# Fitting a minibinder to the helical face of an Abi family protein

The surface covered by the binder was a largely helical face of an Abi family protein from Bacteroidales. It was rich in leucines and aromatic side chains, with charged residues among them and a small contribution from loops.

Target sequence: MKKTYTIDQQIARLKSNGMAFDDEEKAKEILLDVGYYRLGFYSFPYEIKFPCLEHRDHKLKPGTTFKNVYDLYEFDSRLRRLLLNALDRYRGQYPHKIYYKYIATVY

Starting sequence of the 74-residue minibinder: MTEKEKIKKRVDNKFIDKLAKIIDEFIELLMSGKSTSESKEKVFNKVVKVVEAADDFNNGKITEEEFYAIVDAL

Predicted starting complex, target first:
């Protein structure tokens, strides 16, 4: 079950996982816009246990920043829009092979 | 499975494999600590070109061989 956290609590949890922040005010804006749990899907490639999906502890590789996670989210968002516009067979479903490799399907 | 269906499956597999490689490239770029707006956009432009080639194949504008040539050059 997902808990509701304030923005400050969200930042604290990300820091406890090892995430570094260059600009916390910008990160708060992004968290409000995108959502804490949605961004959490994009931290997966940066996890120490990557690519293991079993019993994720969310601990991040040293040097992982909030910007790393957001940049991957933005890339994925652009990719999804491109696929939706160009390839009907991917309109409703991102390719599982790509998704399971890089973007967590379980929080 | 018909020959047409076999060709489409091969193209789809090649497309997905190339996308996966480009995503690997992007993540590696981000983790390097040396990415710029230009270098990130350059990697995404490879995605644009692969998707355009897949779309052109699906619409009958290019052949399987032409698709492979485009993708292999990226």
């Amino acid at each position: 079950m997902k808990k509701t956290y304030t923005i400050d609590q969200q930042i604290a949890r990300l820091k406890s996982n090892g995430m570094a922040f260059d600009d916390e005010e910008k990160a708060k804006e992004i968290l409000l816009d995108v959502g804490y749990y949605r961004l959490g899907f994009y931290s997966f490639p940066y996890e120490i246990k990557f690519p293991c999906l079993e019993h994720r502890d969310h601990k991040l590789k040293p040097g992982t920043t909030f910007k790393n996670v957001y940049d991957l989210y933005e890339f994925d968002s652009r990719l999804r829009r491109l696929l939706l516009n160009a390839l009907d067979r991917y309109r409703g479903q991102y390719p599982h092979k790509i998704y399971y490799k890089y973007i967590a399907t379980v929080y | 499975m018909t020959e047409k269906e076999k060709i489409k499956k091969r193209v789809d597999n090649k497309f997905i494999d190339k996308l996966a490689k480009i995503i690997d490239e992007f993540i590696e770029l981000l983790m390097s600590g040396k990415s710029t707006s230009e270098s990130k956009e350059k990697v995404f432009n490879k995605v644009v070109k692969v998707v355009e080639a897949a779309d052109d194949f699906n619409n009958g504008k290019i052949t399987e061989e032409e698709f492979y040539a485009i993708v292999d050059a990226l």

All structures and outcomes here were computed, with each mutant judged at its predicted interface, and nothing was measured. Each mutant was made from the best design up to that point, the parent sequence, and compared with it. Only improvements were carried forward.

## 1. Valine 51 to phenylalanine

Changing valine 51 to phenylalanine was a predicted loss for binding. On the binder's second helix, the valine had rested against target Leu82, and the ring also reached target Leu79, Leu83 and Ala86. Binder Phe15, however, lost its hold on target Leu83, suggesting that the extra bulk competed with existing packing.

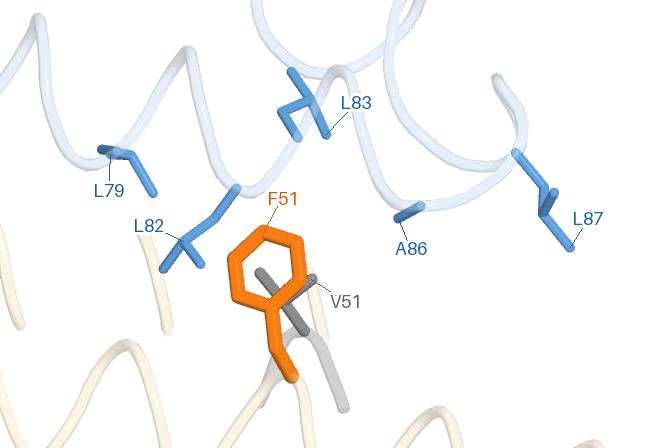
Valine 51 (gray) to phenylalanine (orange), with target Leu79, Leu82, Leu83 and Ala86 in blue. Here and below, any dashes link polar atoms that lie close in one sampled model; some don't hold up in repeat predictions, and the text doesn't count them.

## 2. Phenylalanine 26 to leucine

Introduced into the binder, phenylalanine 26 to leucine compromised the predicted affinity. This first-helix ring had lain against target Leu72 and Phe75, whereas leucine met target Phe75 and Tyr102. The binder shifted and lost hydrogen bonds to that tyrosine, so the ring probably helped to seat the helix.

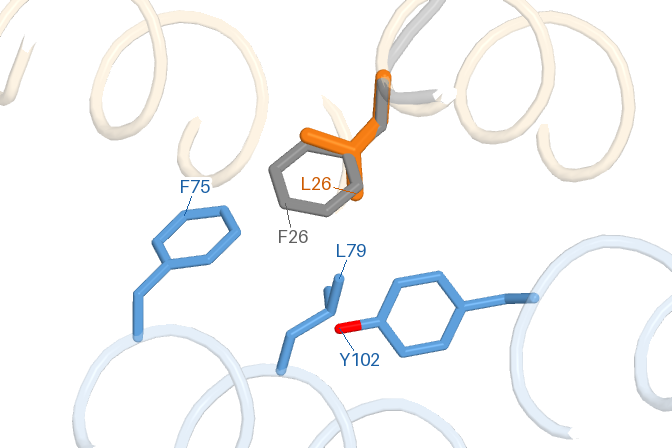
Phenylalanine 26 to leucine, with the old binder superposed on the new pose, beside target Phe75, Leu79 and Tyr102.

## 3. Alanine 20 to valine, isoleucine 23 to phenylalanine, aspartate 24 to leucine

This triple mutant of the first helix showed essentially unchanged binding in the model. Where isoleucine had met target Tyr102, binder Phe23 spread across target Leu72, Phe75, Asp76, Leu79, Ile98 and Tyr99. Binder Val20 and Leu24 offered only nonpolar packing, giving up hydrogen bonds to target Tyr102 and a salt bridge to target Lys101. Gains and losses may have cancelled.

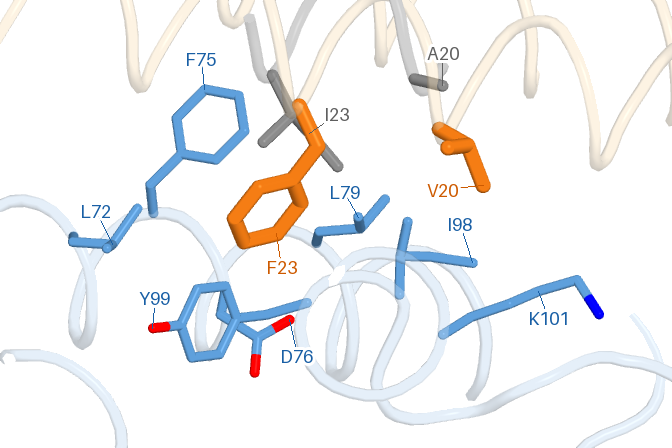
Isoleucine 23 to phenylalanine and alanine 20 to valine, with target Phe75, Asp76, Ile98 and Lys101.

## 4. Phenylalanine 44 to valine

With phenylalanine 44 changed to valine, predicted binding weakened. From the second helix, the ring had covered target Phe75, Arg78 and Leu79. Valine kept the first two but exchanged the last for target Leu82, and the binder settled into a different pose. A short, branched side chain apparently could not fill the same space.

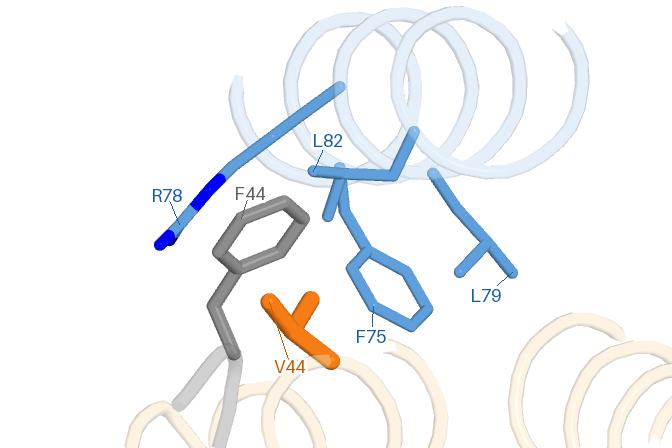
Phenylalanine 44 to valine, with target Phe75, Arg78, Leu79 and Leu82.

## 5. Aspartate 12 to isoleucine

The modelled interaction was largely unaffected by changing aspartate 12 to isoleucine. This first-helix aspartate had only grazed target Tyr90, and isoleucine merely brushed target Tyr90 and Gln93. There was probably too little surface within reach to reward a hydrophobic side chain.

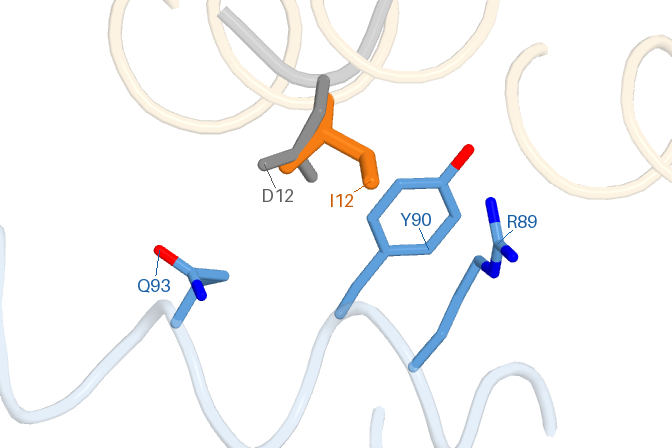
Aspartate 12 to isoleucine, near target Arg89, Tyr90 and Gln93.

## 6. Aspartate 24 to glutamine

After aspartate 24 became glutamine, binding was expected to stay level with the parent sequence. Glutamine still leaned on target Tyr102 but lost the hydrogen bond to it and the salt bridge to target Lys101. Binder Asp17 paired with that lysine instead, which may have compensated.

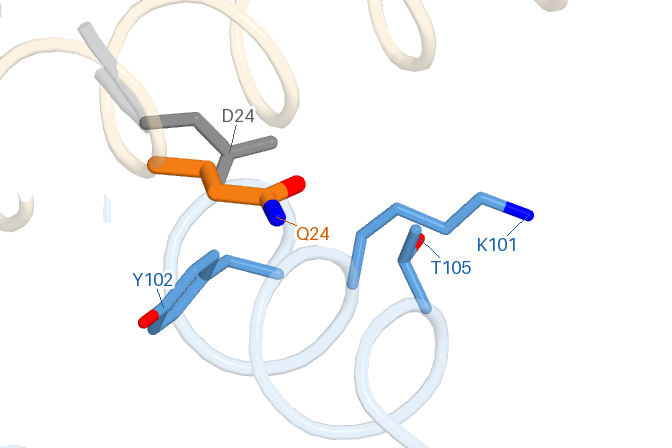
Aspartate 24 to glutamine, with target Lys101, Tyr102 and Thr105.

## 7. Aspartate 12 to glutamate, isoleucine 23 to arginine, asparagine 59 to serine

Together, these mutations were a predicted gain for binding. Binder Arg23 kept the isoleucine's contact with target Tyr102 and extended along target Leu72, Phe75, Val106 and Tyr107. It also formed a salt bridge with target Asp76 and hydrogen bonds to both tyrosines. Arginine's long aliphatic stem and charged tip seemed well suited to an acid lying among nonpolar side chains.

Binder Glu12, longer than the aspartate, reached target Ile98 and paired with target Lys101, while position 59 on the second helix made no lasting contact before or after. The gain could not be assigned to any one mutation, and all three entered the parent sequence.

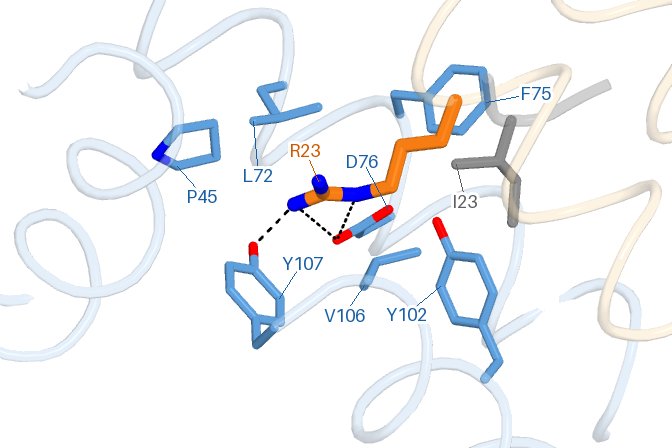
Isoleucine 23 to arginine, among target Leu72, Phe75, Asp76, Tyr102, Val106 and Tyr107.

## 8. Isoleucine 22 to leucine

Introduced into the first helix, isoleucine 22 to leucine improved the computed affinity and was kept. Both side chains only skimmed target Phe75, so direct contact did not explain the result. Subtle repacking may have contributed, since binder Phe15 moved from target Leu83 to Leu87, while binder Val48 and Val51 picked up target Leu82 and Leu83, respectively.

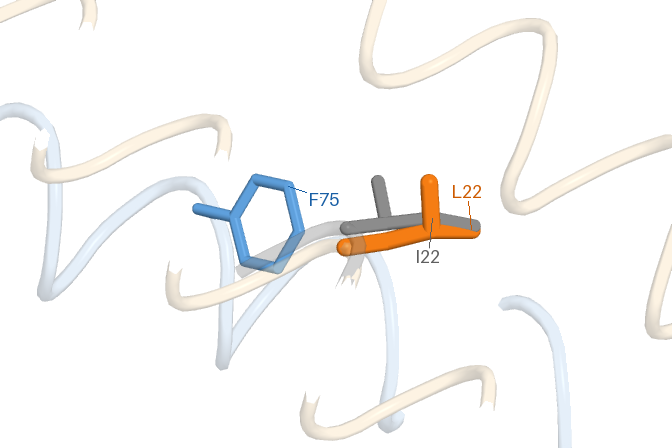
Isoleucine 22 to leucine, beside target Phe75.

## 9. Isoleucine 16 to threonine

The isoleucine 16 to threonine mutant showed poorer predicted binding. This first-helix isoleucine had nestled against target Ile98 and Lys101, but threonine met target Tyr102 instead, and the salt bridge from binder Glu12 to target Lys101 disappeared. The smaller, more polar side chain probably covered this patch less well.

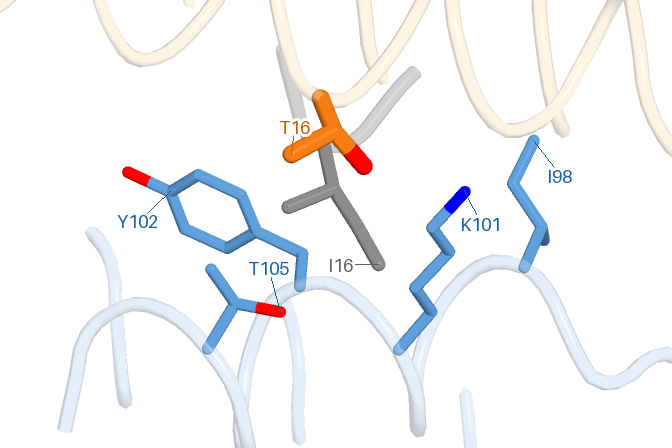
Isoleucine 16 to threonine, with target Ile98, Lys101, Tyr102 and Thr105.

## 10. Alanine 20 to leucine, phenylalanine 44 to isoleucine, asparagine 58 to serine

With these three mutations, modelled binding weakened sharply. Binder Leu20 made firmer contact with target Thr105 than alanine had, but binder Ile44 fell short of target Leu79 and Leu82. Further along the second helix, Ser58 gave up the asparagine's packing against target Tyr90 and scarcely reached target Tyr94. The earlier valine mutant made position 44 a plausible contributor, though its share was not isolated.

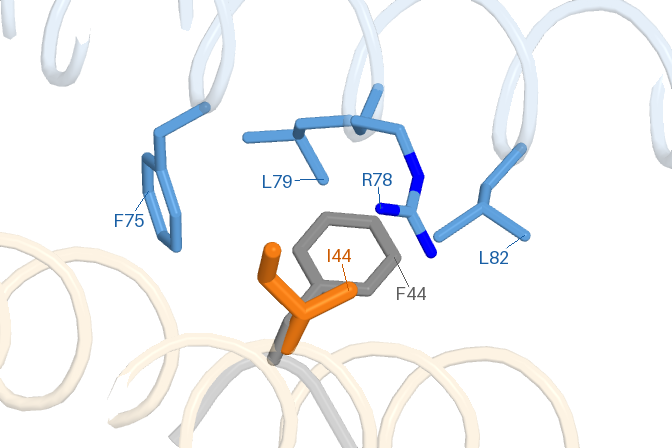
Phenylalanine 44 to isoleucine, with target Phe75, Arg78, Leu79 and Leu82.

## 11. Lysine 40 to glutamate

The predicted interaction between the target and the lysine 40 to glutamate mutant was about the same as before. On the second helix, the lysine had paired with target Asp71 while sitting near the like charge of target Lys67. Glutamate removed both interactions and lay close to the aspartate. In such mixed surroundings, neither charge seemed to have an advantage.

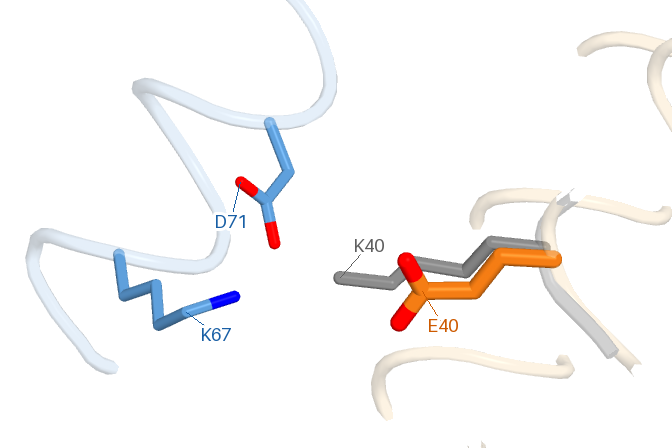
Lysine 40 to glutamate, with target Lys67 and Asp71.

## 12. Isoleucine 16 to glutamate

Once isoleucine 16 became glutamate, binding was expected to decrease relative to the parent sequence. Glutamate stayed against target Ile98 but left target Lys101 to form a salt bridge with target Lys97. Binder Glu12 lost its own bridge to target Lys101, and binder Phe15 and Leu19 lost contacts with target leucines. The new ion pair apparently did not repay these disturbances.

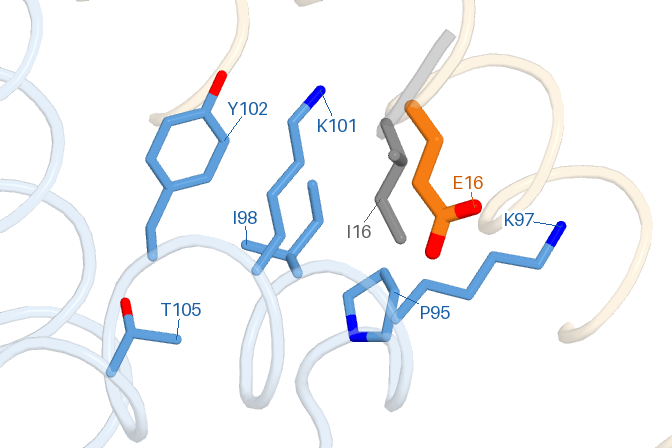
Isoleucine 16 to glutamate, with target Lys97, Ile98, Lys101 and Tyr102.

## 13. Phenylalanine 15 to threonine, glutamate 41 to glutamine, phenylalanine 44 to tyrosine

This combination was a computed loss for binding. On the first helix, Phe15 had spanned target Leu87 and Ile98, whereas threonine found no stable partner. On the second, Gln41 lost the glutamate's salt bridge to target Arg78, and Tyr44 retained only that arginine, leaving target Phe75, Leu79 and Leu82. Every mutation removed contacts, so any of them could have contributed.

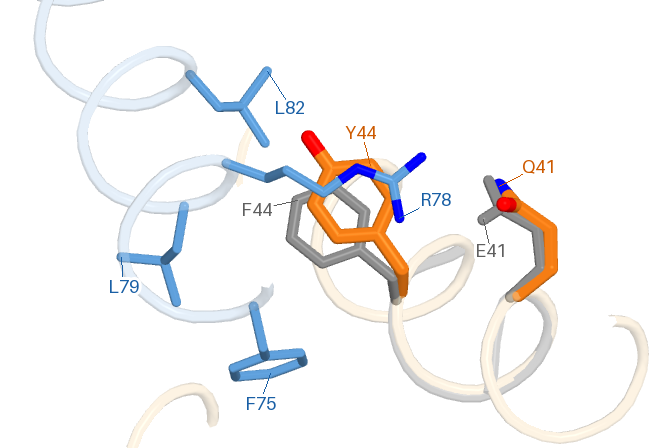
Phenylalanine 44 to tyrosine and glutamate 41 to glutamine, with target Phe75, Arg78, Leu79 and Leu82.

## 14. Asparagine 58 to leucine

Introducing asparagine 58 to leucine gave improved predicted affinity, and the mutation joined the parent sequence. Asparagine had rested on target Tyr90 alone, while leucine lay against both target Tyr90 and Tyr94. A nonpolar side chain likely suited these rings better. Binder Glu12 also acquired a hydrogen bond to target Tyr94.

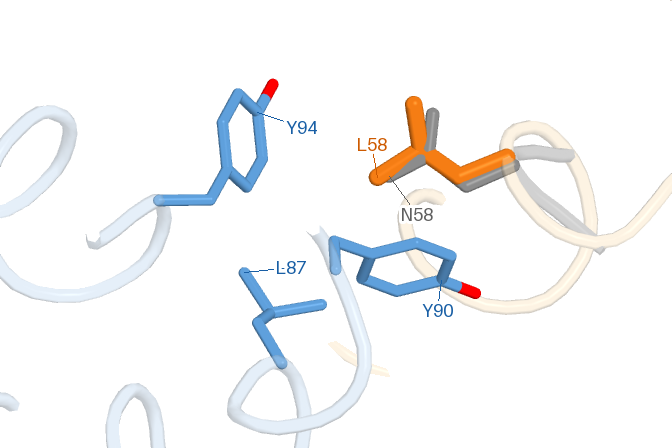
Asparagine 58 to leucine, with target Leu87, Tyr90 and Tyr94.

## 15. Isoleucine 16 to tryptophan

The isoleucine 16 to tryptophan mutant showed far poorer binding in the model. Both side chains touched target Ile98, Lys101 and Tyr102, so their partners alone did not explain the drop. Binder Glu12 did lose its hydrogen bond to target Tyr94 and a salt bridge to target Lys97. All three replacements at position 16 had thus disturbed this glutamate, suggesting that isoleucine's shape helped position the neighboring helical turn.

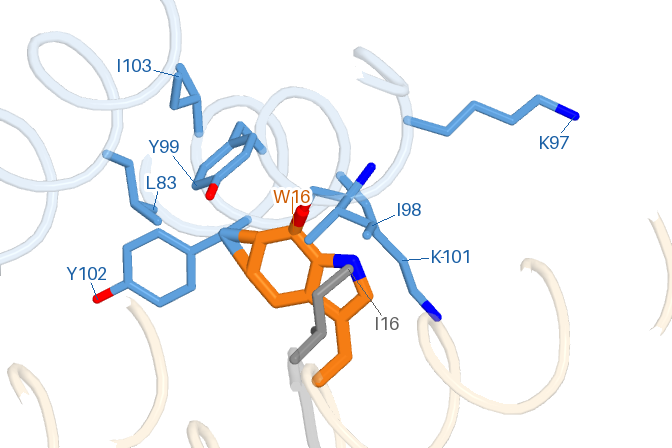
Isoleucine 16 to tryptophan, with target Lys97, Ile98, Lys101 and Tyr102.

## 16. Leucine 30 to isoleucine

With leucine 30 changed to isoleucine, predicted binding held steady. Near the end of the first helix, the side chain stayed on target Asn68 and traded target Asp71 for Tyr46. This spot seemed to accommodate either isomer, and the parent sequence kept leucine.

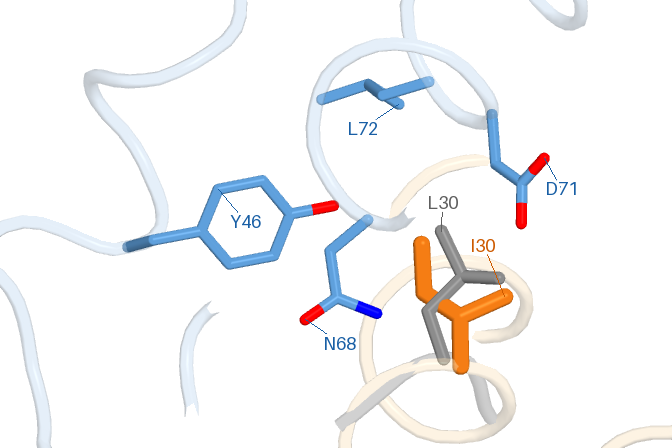
Leucine 30 to isoleucine, with target Tyr46, Asn68, Asp71 and Leu72.

## 17. Arginine 23 to glutamine

The modelled interaction suffered greatly on changing arginine 23 to glutamine. Glutamine still reached target Leu72 and Val106, but lost the salt bridge to target Asp76, the packing against target Phe75 and Tyr102, and the hydrogen bond to that tyrosine. This single mutation showed how much the prediction depended on the arginine, probably for both its length and its charge.

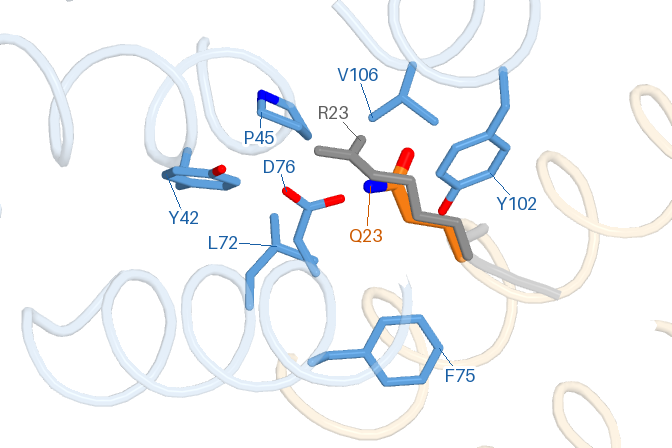
Arginine 23 to glutamine, with target Leu72, Phe75, Asp76, Tyr102 and Val106.

## 18. Arginine 23 to glycine

Once arginine 23 became glycine, binding was expected to fall far below that of the parent sequence. Of the arginine's whole network, only a glancing contact with target Phe75 remained, and binder Glu12 and Leu19 lost contacts too. Glycine's low helix propensity may have added to the cost.

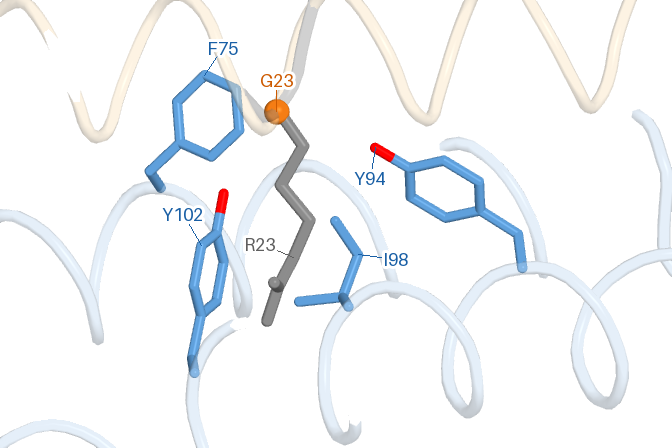
Arginine 23 to glycine, with the old binder superposed on the new pose, near target Phe75, Tyr94, Ile98 and Tyr102.

## The resulting design

The best design was mutant 14, which carried aspartate 12 to glutamate, isoleucine 22 to leucine, isoleucine 23 to arginine, asparagine 58 to leucine and asparagine 59 to serine. Its predicted binding was far better than that of the starting design, and its interface was modelled with confidence.

Final sequence: MTEKEKIKKRVENKFIDKLAKLRDEFIELLMSGKSTSESKEKVFNKVVKVVEAADDFLSGKITEEEFYAIVDAL

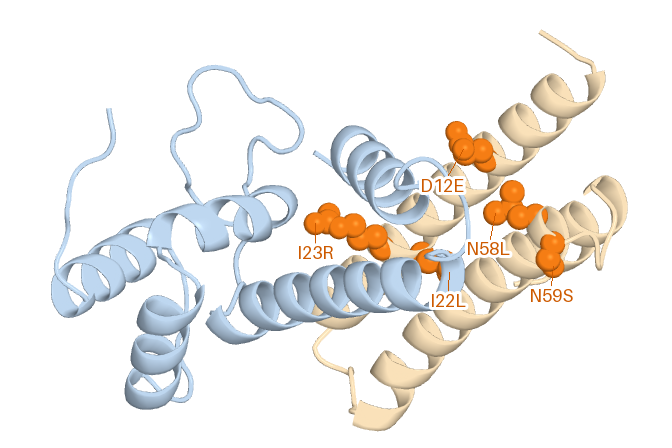
The whole final complex, with the target pale blue, the binder pale orange and the side chains that differ from the start as orange spheres.

## What this target wants from a binder

The predictions favored two helices laying nonpolar side chains over target Phe75, Leu79, Leu82, Leu83, Leu87 and Ile98, with an arginine at binder position 23 reaching target Asp76 and Tyr102. They preferred phenylalanine at binder positions 26 and 44, both against target Phe75, and a medium-sized hydrophobic residue, isoleucine, at 16. Leucine was favored at 58, against target Tyr90 and Tyr94, and at 22 for less evident reasons.

Binder Glu12 paired with target Lys97 and Lys101, binder Phe15 spanned target Leu87 and Ile98, and binder Glu41 paired with target Arg78, although none of these was assessed in isolation. Binder positions 24, 30 and 40 tolerated the replacements tried, even when a salt bridge was lost.

The predictions argued against short, uncharged residues at 23, smaller aliphatic residues at 26 or 44, and polar or acidic residues at 16. They also disfavored bulky aromatics at 16 and 51, where fit appeared to matter more than size.